Substitutions in a minibinder against peptidyl-tRNA hydrolase

The target is peptidyl-tRNA hydrolase: MKQVIIVRSDLKMGKGKIAAQACHASIGSFKRTEEDKIRKWELEGSKKVIVSVNSLDELLEIYRAVKEAGISNYLVRDAGHTQIPAGTITCLGIGPDDDEKIDKITGDLKLL

The starting binder is: MSLWERYFLIAVETIDRFIDNGNVTMDELVEVDATGDHDEIDDPNLASAMFAAVEYVKRKREAQ

Modelled complex:
Amino acid sequence: MKQVIIVRSDLKMGKGKIAAQACHASIGSFKRTEEDKIRKWELEGSKKVIVSVNSLDELLEIYRAVKEAGISNYLVRDAGHTQIPAGTITCLGIGPDDDEKIDKITGDLKLL
Amino acid sequence: MSLWERYFLIAVETIDRFIDNGNVTMDELVEVDATGDHDEIDDPNLASAMFAAVEYVKRKREAQ
Repeated sequence: MKQVIIVRSDLKMGKGKIAAQACHASIGSFKRTEEDKIRKWELEGSKKVIVSVNSLDELLEIYRAVKEAGISNYLVRDAGHTQIPAGTITCLGIGPDDDEKIDKITGDLKLL
Repeated sequence: MSLWERYFLIAVETIDRFIDNGNVTMDELVEVDATGDHDEIDDPNLASAMFAAVEYVKRKREAQ
């Protein structure tokens, strides 16, 4: 079991804001995950992988693939109080779910 | 464990990963917006847990 967080590295965000957006993605995806998968993920050590993409189109392509695979997920949209426009999609949280299911979609992405 | 505690642990682990990977420094953590800077989640436990997580990570790493 692992969780993957995808951050857009093409946005002009401060490093603290990127970390906060990733927390929202992680928690949002966690809240949408079945309890039995949560428990297994926690028992296995709560593995988290953070990766990056360089465009909205790439992020949305992964989002569609994750939804079609039936994997729990959460898109983070910025509220627009700082640095970037309101409603900007910044991160995607994926899982926790089986490593193989997630790796088929995200296995080639650059580690952050 | 409570919902707040789960959020707290998730936030700590995520922030720790960013620091360990060199993507954020301890000084840059003061820029972390612990408020709901997103469209969809209106959960008072989230903001509280994220704020606590930032303070916890700062204290833990400063003590080392």

Every structure and binding effect described here is computed, not measured.

1. Problem: Would you expect N23->Q + E28->W in the binder to be a gain or a loss for binding? Solution: A large predicted loss. In the starting binder, loop residue N23 rests against target L112 and hydrogen-bonds to its backbone, while E28 in helix 2 lies against target K15. The candidate has no reliably modelled placement, so its contacts cannot tell us which substitution is responsible. The starting binder remains the working design.

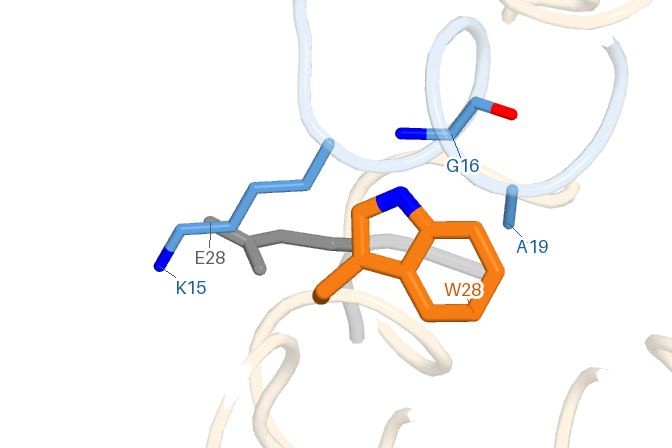
E28->W beside target K15, G16 and A19, with the old side chain gray, the new one orange and target residues blue. Throughout, dashed lines are the polar contacts of just the one model drawn; the text follows the consensus of the predictions, so the two can differ.

2. Problem: Does D43->W bring stronger binding than the working design has? Solution: No, predicted binding weakens sharply. The binder's loop residue D43 forms a salt bridge with target K31. Tryptophan is bulky and uncharged, so losing that pairing is a plausible cause, although the candidate's position on the target is too uncertain to inspect. D43 stays.

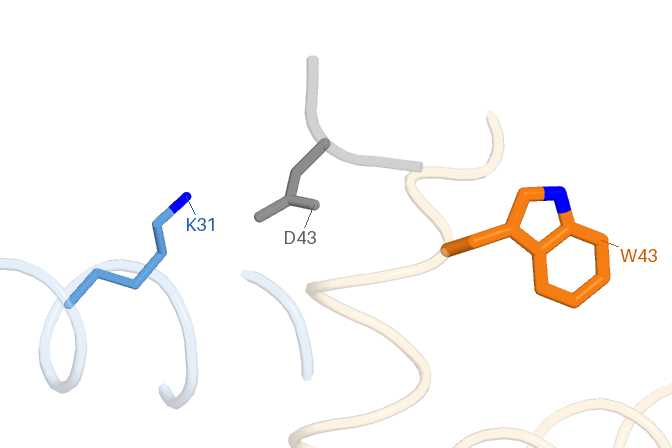
D43->W near target K31, with the candidate laid onto the earlier design's pose.

3. Problem: Will the target be bound less tightly after R6->E + D43->L? Solution: Yes, far less tightly, by prediction. R6 in binder helix 1 leans on target F30 and forms salt bridges with target E35 and E42. Glutamate would put a negative charge near those two acids, and leucine cannot replace the binder's salt bridge to target K31. Either could hurt, but no dependable complex emerges, and both substitutions are dropped.

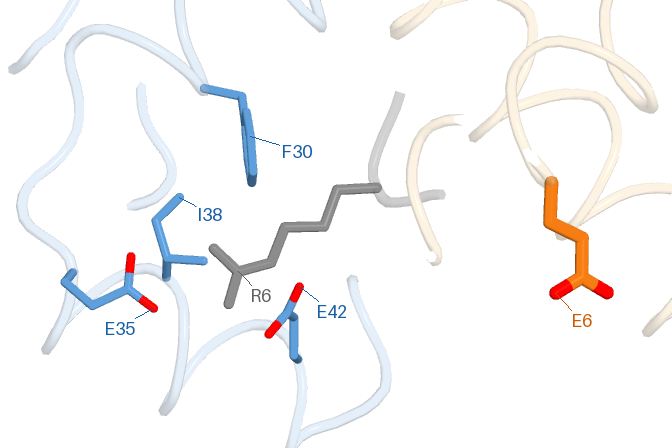
R6->E near target F30, E35, I38 and E42, with the candidate laid onto the earlier design's pose.

4. Problem: Briefly, what does Y7->Q + D43->Q do to binding? Solution: It is predicted to impair it. Y7 in binder helix 1 covers target I27, F30 and K31, whereas glutamine reaches only I27. At binder position 43, the salt bridge to target K31 becomes a hydrogen bond, and the loop also loses contact with target H24 and Y74. Reduced packing and lost charge pairing may both contribute. The working design is unchanged.

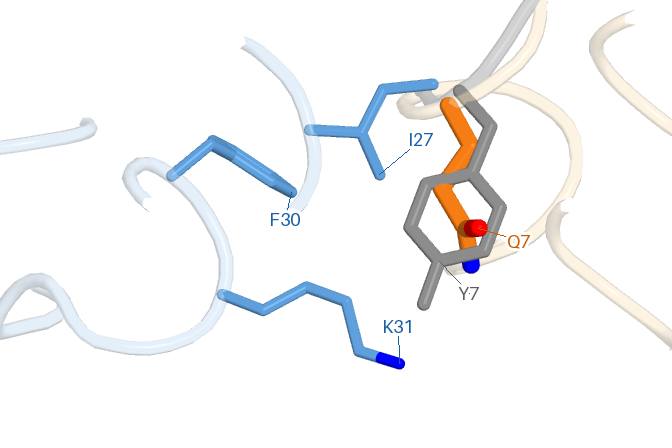
Y7->Q with target I27, F30 and K31.

5. Problem: Is the effect of L46->V on affinity positive, negative or null? Solution: Strongly positive in the prediction. L46 in binder helix 3 touches target H24 and I27, and the shorter valine keeps only I27. Elsewhere, binder I10 gains target W41 and binder M50 gains target I27, while some contacts with target A20, Q21 and H24 disappear. Perhaps the smaller side chain lets the helices settle better against this hydrophobic surface. The candidate becomes the working design.

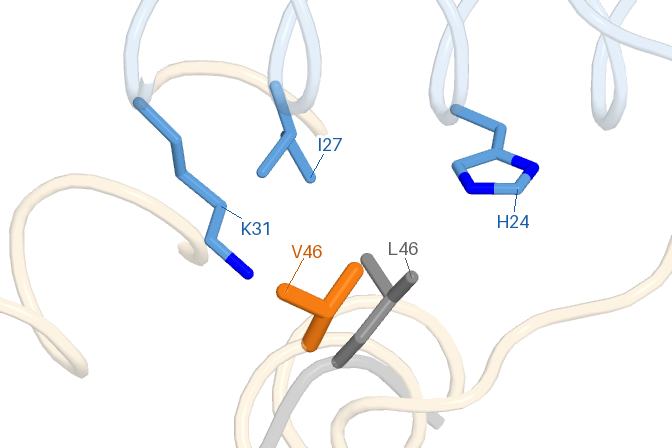
L46->V with target H24, I27 and K31.

6. Problem: Can you tell whether I41->D damages the interface? Solution: Binding is expected to hold about level. This binder loop position trades packing against target H24 for a salt bridge with target K31. Binder E31 gains hydrogen bonds to the backbone of target K15 and G16, but binder D37 loses its links to target K17 and T82, and binder I10 leaves target W41. The gains and losses seem to cancel, and I41 stays.

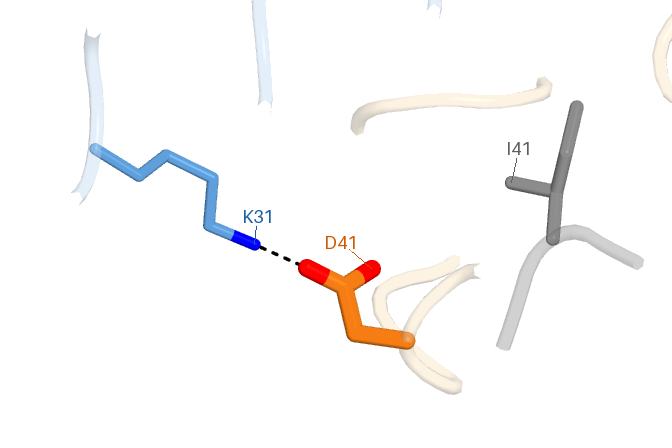
I41->D near target K31, with the old binder laid onto the new pose.

7. Problem: In your view, is I15->F a gain or a loss for binding? Solution: A predicted gain. Isoleucine at this position in binder helix 1 contacts only target C23, while phenylalanine spans both A19 and C23. These small target side chains plausibly leave room for a broad ring. The gain comes even though binder T14 loses target A22 and binder D37 loses its hydrogen bond to target T82. F15 joins V46 in the working design.

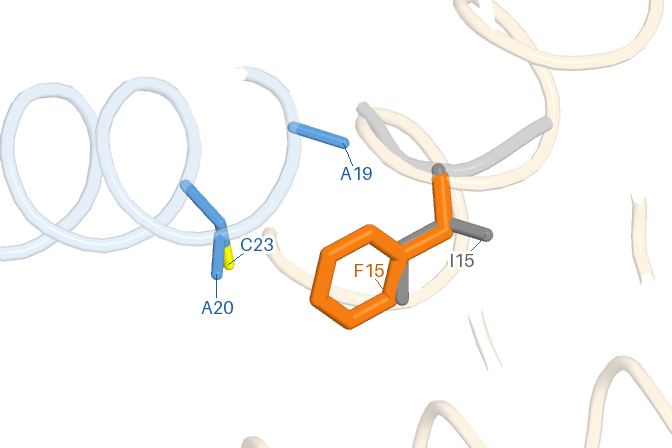
I15->F with target A19, A20 and C23.

8. Problem: Does F15->Y + D37->E bring about stronger binding? Solution: No, computed binding roughly matches the working design. Tyrosine keeps the ring's contacts and adds target A20. In the binder loop, the longer glutamate retains the salt bridge to target K17, touches A20 and hydrogen-bonds to Q21, but it also sits close to the target's negatively charged D78. Repulsion may offset the added contacts. Neither substitution is kept.

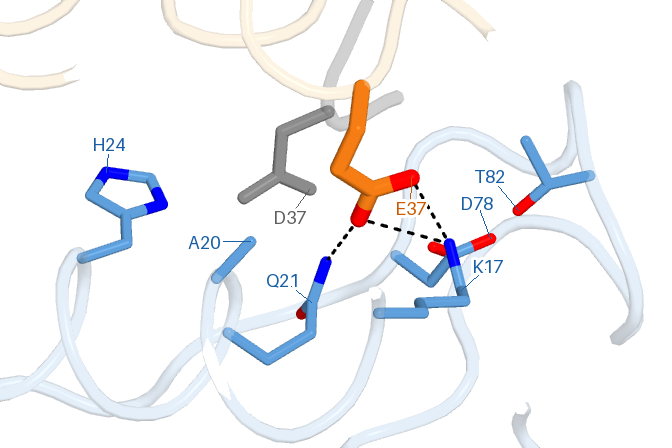
D37->E with target K17, A20, Q21, H24, D78 and T82.

9. Problem: Will the target be held less tightly after E13->D + D39->G? Solution: No, about equally tightly, as modelled. In binder helix 1, aspartate preserves the salt bridge that E13 makes to target K48 but gives up the packing against it. Binder position 39 only grazes the target with either residue, yet its loop neighbours gain backbone hydrogen bonds with target Q21, H24 and R77, possibly through glycine's flexibility. Binder R17 meanwhile loses target I50. The pair is not carried forward.

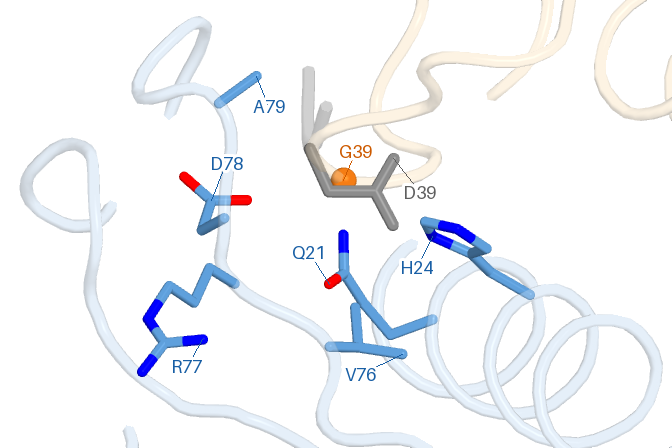
D39->G with target Q21, H24, V76, R77, D78 and A79.

10. Problem: In short, how does E13->Q + V24->I affect binding? Solution: It lowers predicted binding. Glutamine at binder position 13 hydrogen-bonds to target K48 and the backbone of target S46, but cannot form the salt bridge. Isoleucine at binder loop position 24 touches target K15, just as valine does. Other contacts shift too, with binder I41 leaving target H24. The lost charge is a reasonable suspect, though neither substitution is tested alone. Both are set aside.

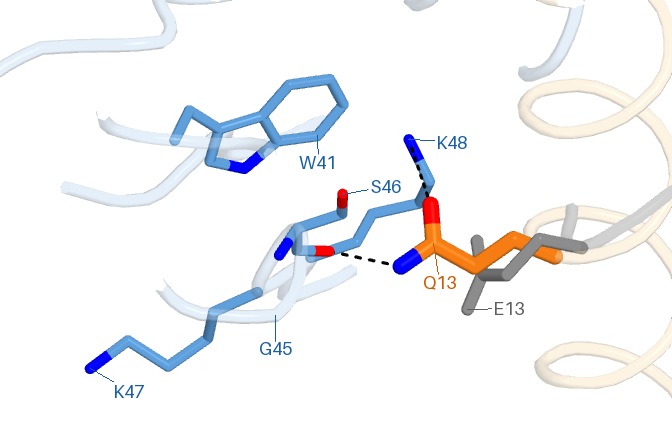
E13->Q with target W41, G45, S46, K47 and K48.

11. Problem: Is the effect of V32->A on affinity positive, negative or null? Solution: Essentially null in the prediction. V32 in binder helix 2 sits against target G16, and alanine keeps that contact, while binder D37 regains a hydrogen bond to target T82. Glycine allows a close approach to the target backbone, so a methyl group may be enough here. The working design keeps V32.

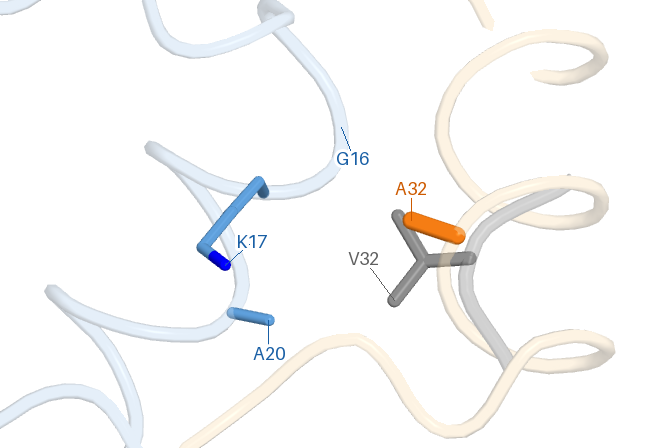
V32->A with target G16, K17 and A20.

12. Problem: Would you say that F15->Y alone damages the interface? Solution: No, binding is predicted to hold. The binder's ring still covers target A19 and C23 and now also reaches A20, while binder D37 and E40 come near the like charge of target D78. The site appears to accept the hydroxyl group with no net benefit, so F15 remains.

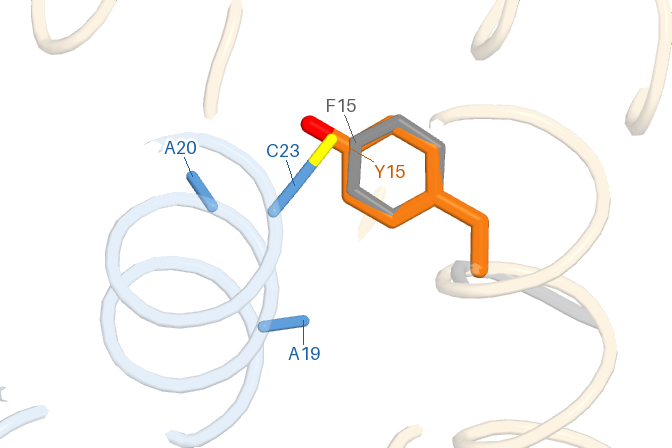
F15->Y with target A19, A20 and C23.

13. Problem: Would you call F18->I a gain or a loss for binding? Solution: A predicted loss. F18 in binder helix 1 fits a hydrophobic patch formed by target I18, A19, A22, I50 and L112. Isoleucine reaches only A19 and I50. Despite a few new contacts elsewhere, binder E13 and R17 also lose their salt bridge and hydrogen bond to target K48. Hydrophobicity apparently does not suffice without the ring's reach, and F18 is retained.

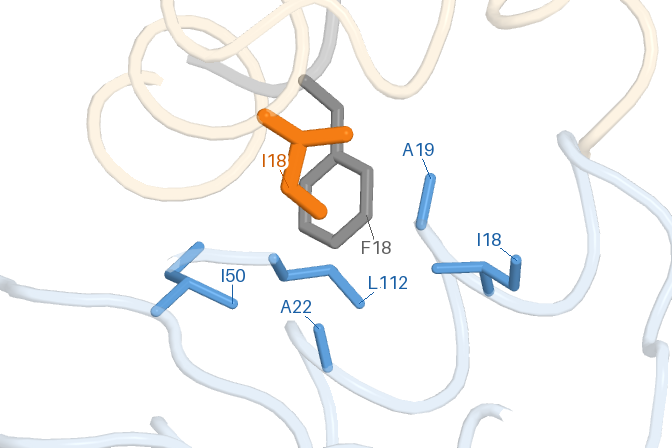
Binder F18->I with target I18, A19, A22, I50 and L112.

14. Problem: Does F15->W + D43->N give stronger binding than the working design? Solution: No, modelled binding is much weaker. Tryptophan touches the same target residues as phenylalanine, A19 and C23. Asparagine loses the salt bridge and scarcely meets target K31, and binder I41 comes away from target H24. Every candidate lacking D43 fares worse, which suggests that its charge matters, but tryptophan's bulk cannot be ruled out as a cause. Neither substitution is adopted.

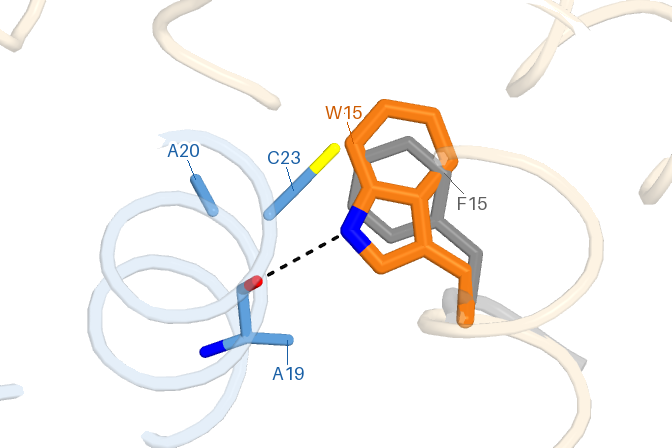
F15->W with target A19, A20 and C23.

15. Problem: Will the target be bound less tightly after F18->A? Solution: Yes, less tightly, by prediction. Alanine merely brushes target A19 and leaves the rest of the ring's hydrophobic patch uncovered. Binder T14 gains a hydrogen bond to target K48, while binder E13 stops packing against that lysine. As with isoleucine, the smaller side chain probably underfills the site, and F18 again stays.

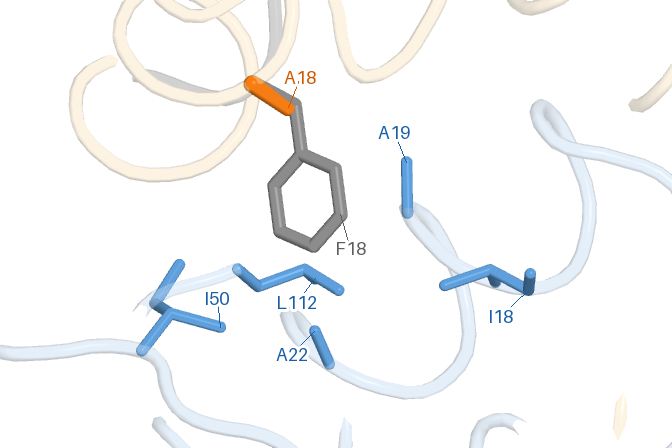
Binder F18->A with target I18, A19, A22, I50 and L112.

16. Problem: Briefly, what does D33->F + D39->G do to binding? Solution: It is predicted to improve it. D33 in binder helix 2 has no lasting target contact, whereas phenylalanine lies against the small, nonpolar target A20. Binder G39 makes little contact itself, but nearby D37 hydrogen-bonds to target T82, and the backbone of binder H38 bonds to target Q21. Binder F15 loses target A19. New packing and a more flexible loop may both help, since neither substitution is tested alone. Both enter the working design.

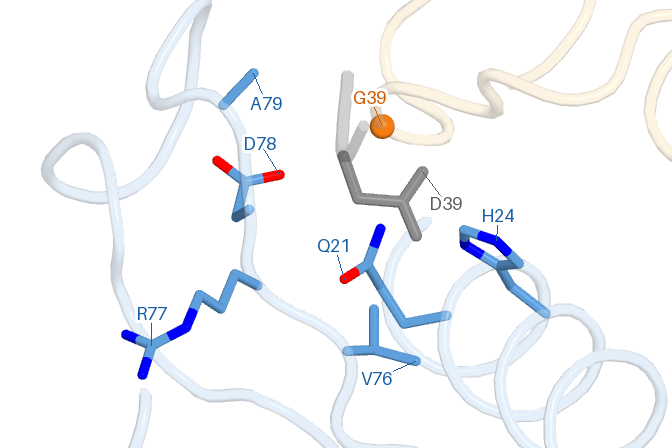
D39->G with target Q21, H24, V76, R77, D78 and A79.

The best design overall carries I15->F + D33->F + D39->G + L46->V. It has a confidently modelled interface and is predicted to bind far better than the start.

Its sequence is: MSLWERYFLIAVETFDRFIDNGNVTMDELVEVFATGDHGEIDDPNVASAMFAAVEYVKRKREAQ

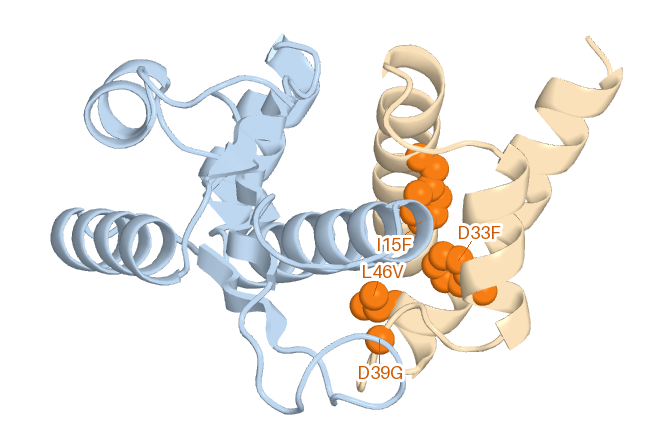
The whole final complex, with the target pale blue, the binder pale orange and side chains that differ from the start as orange spheres.

What does this target want from a binder? The predictions favor hydrophobic coverage of the target helix that carries A19, A20, C23, I27 and F30. On the binder, that means phenylalanine at 18, phenylalanine or tyrosine at 15, and valine in preference to leucine at 46, with Y7, I10 and M50 supplying further packing. F33 and G39 are favored as a pair, and position 32 accepts valine or alanine.

Around that core, the predictions favor complementary charges, most consistently binder D43 opposite target K31. A positive residue at binder position 6, facing target E35 and E42, and an acid at 13, near target K48, also look useful, though that evidence comes from paired substitutions. The predictions argue against shrinking binder F18, removing the charge at 43, or combining Q23 with W28. Added hydrogen bonds and salt bridges bring no assured benefit when other contacts are lost in exchange.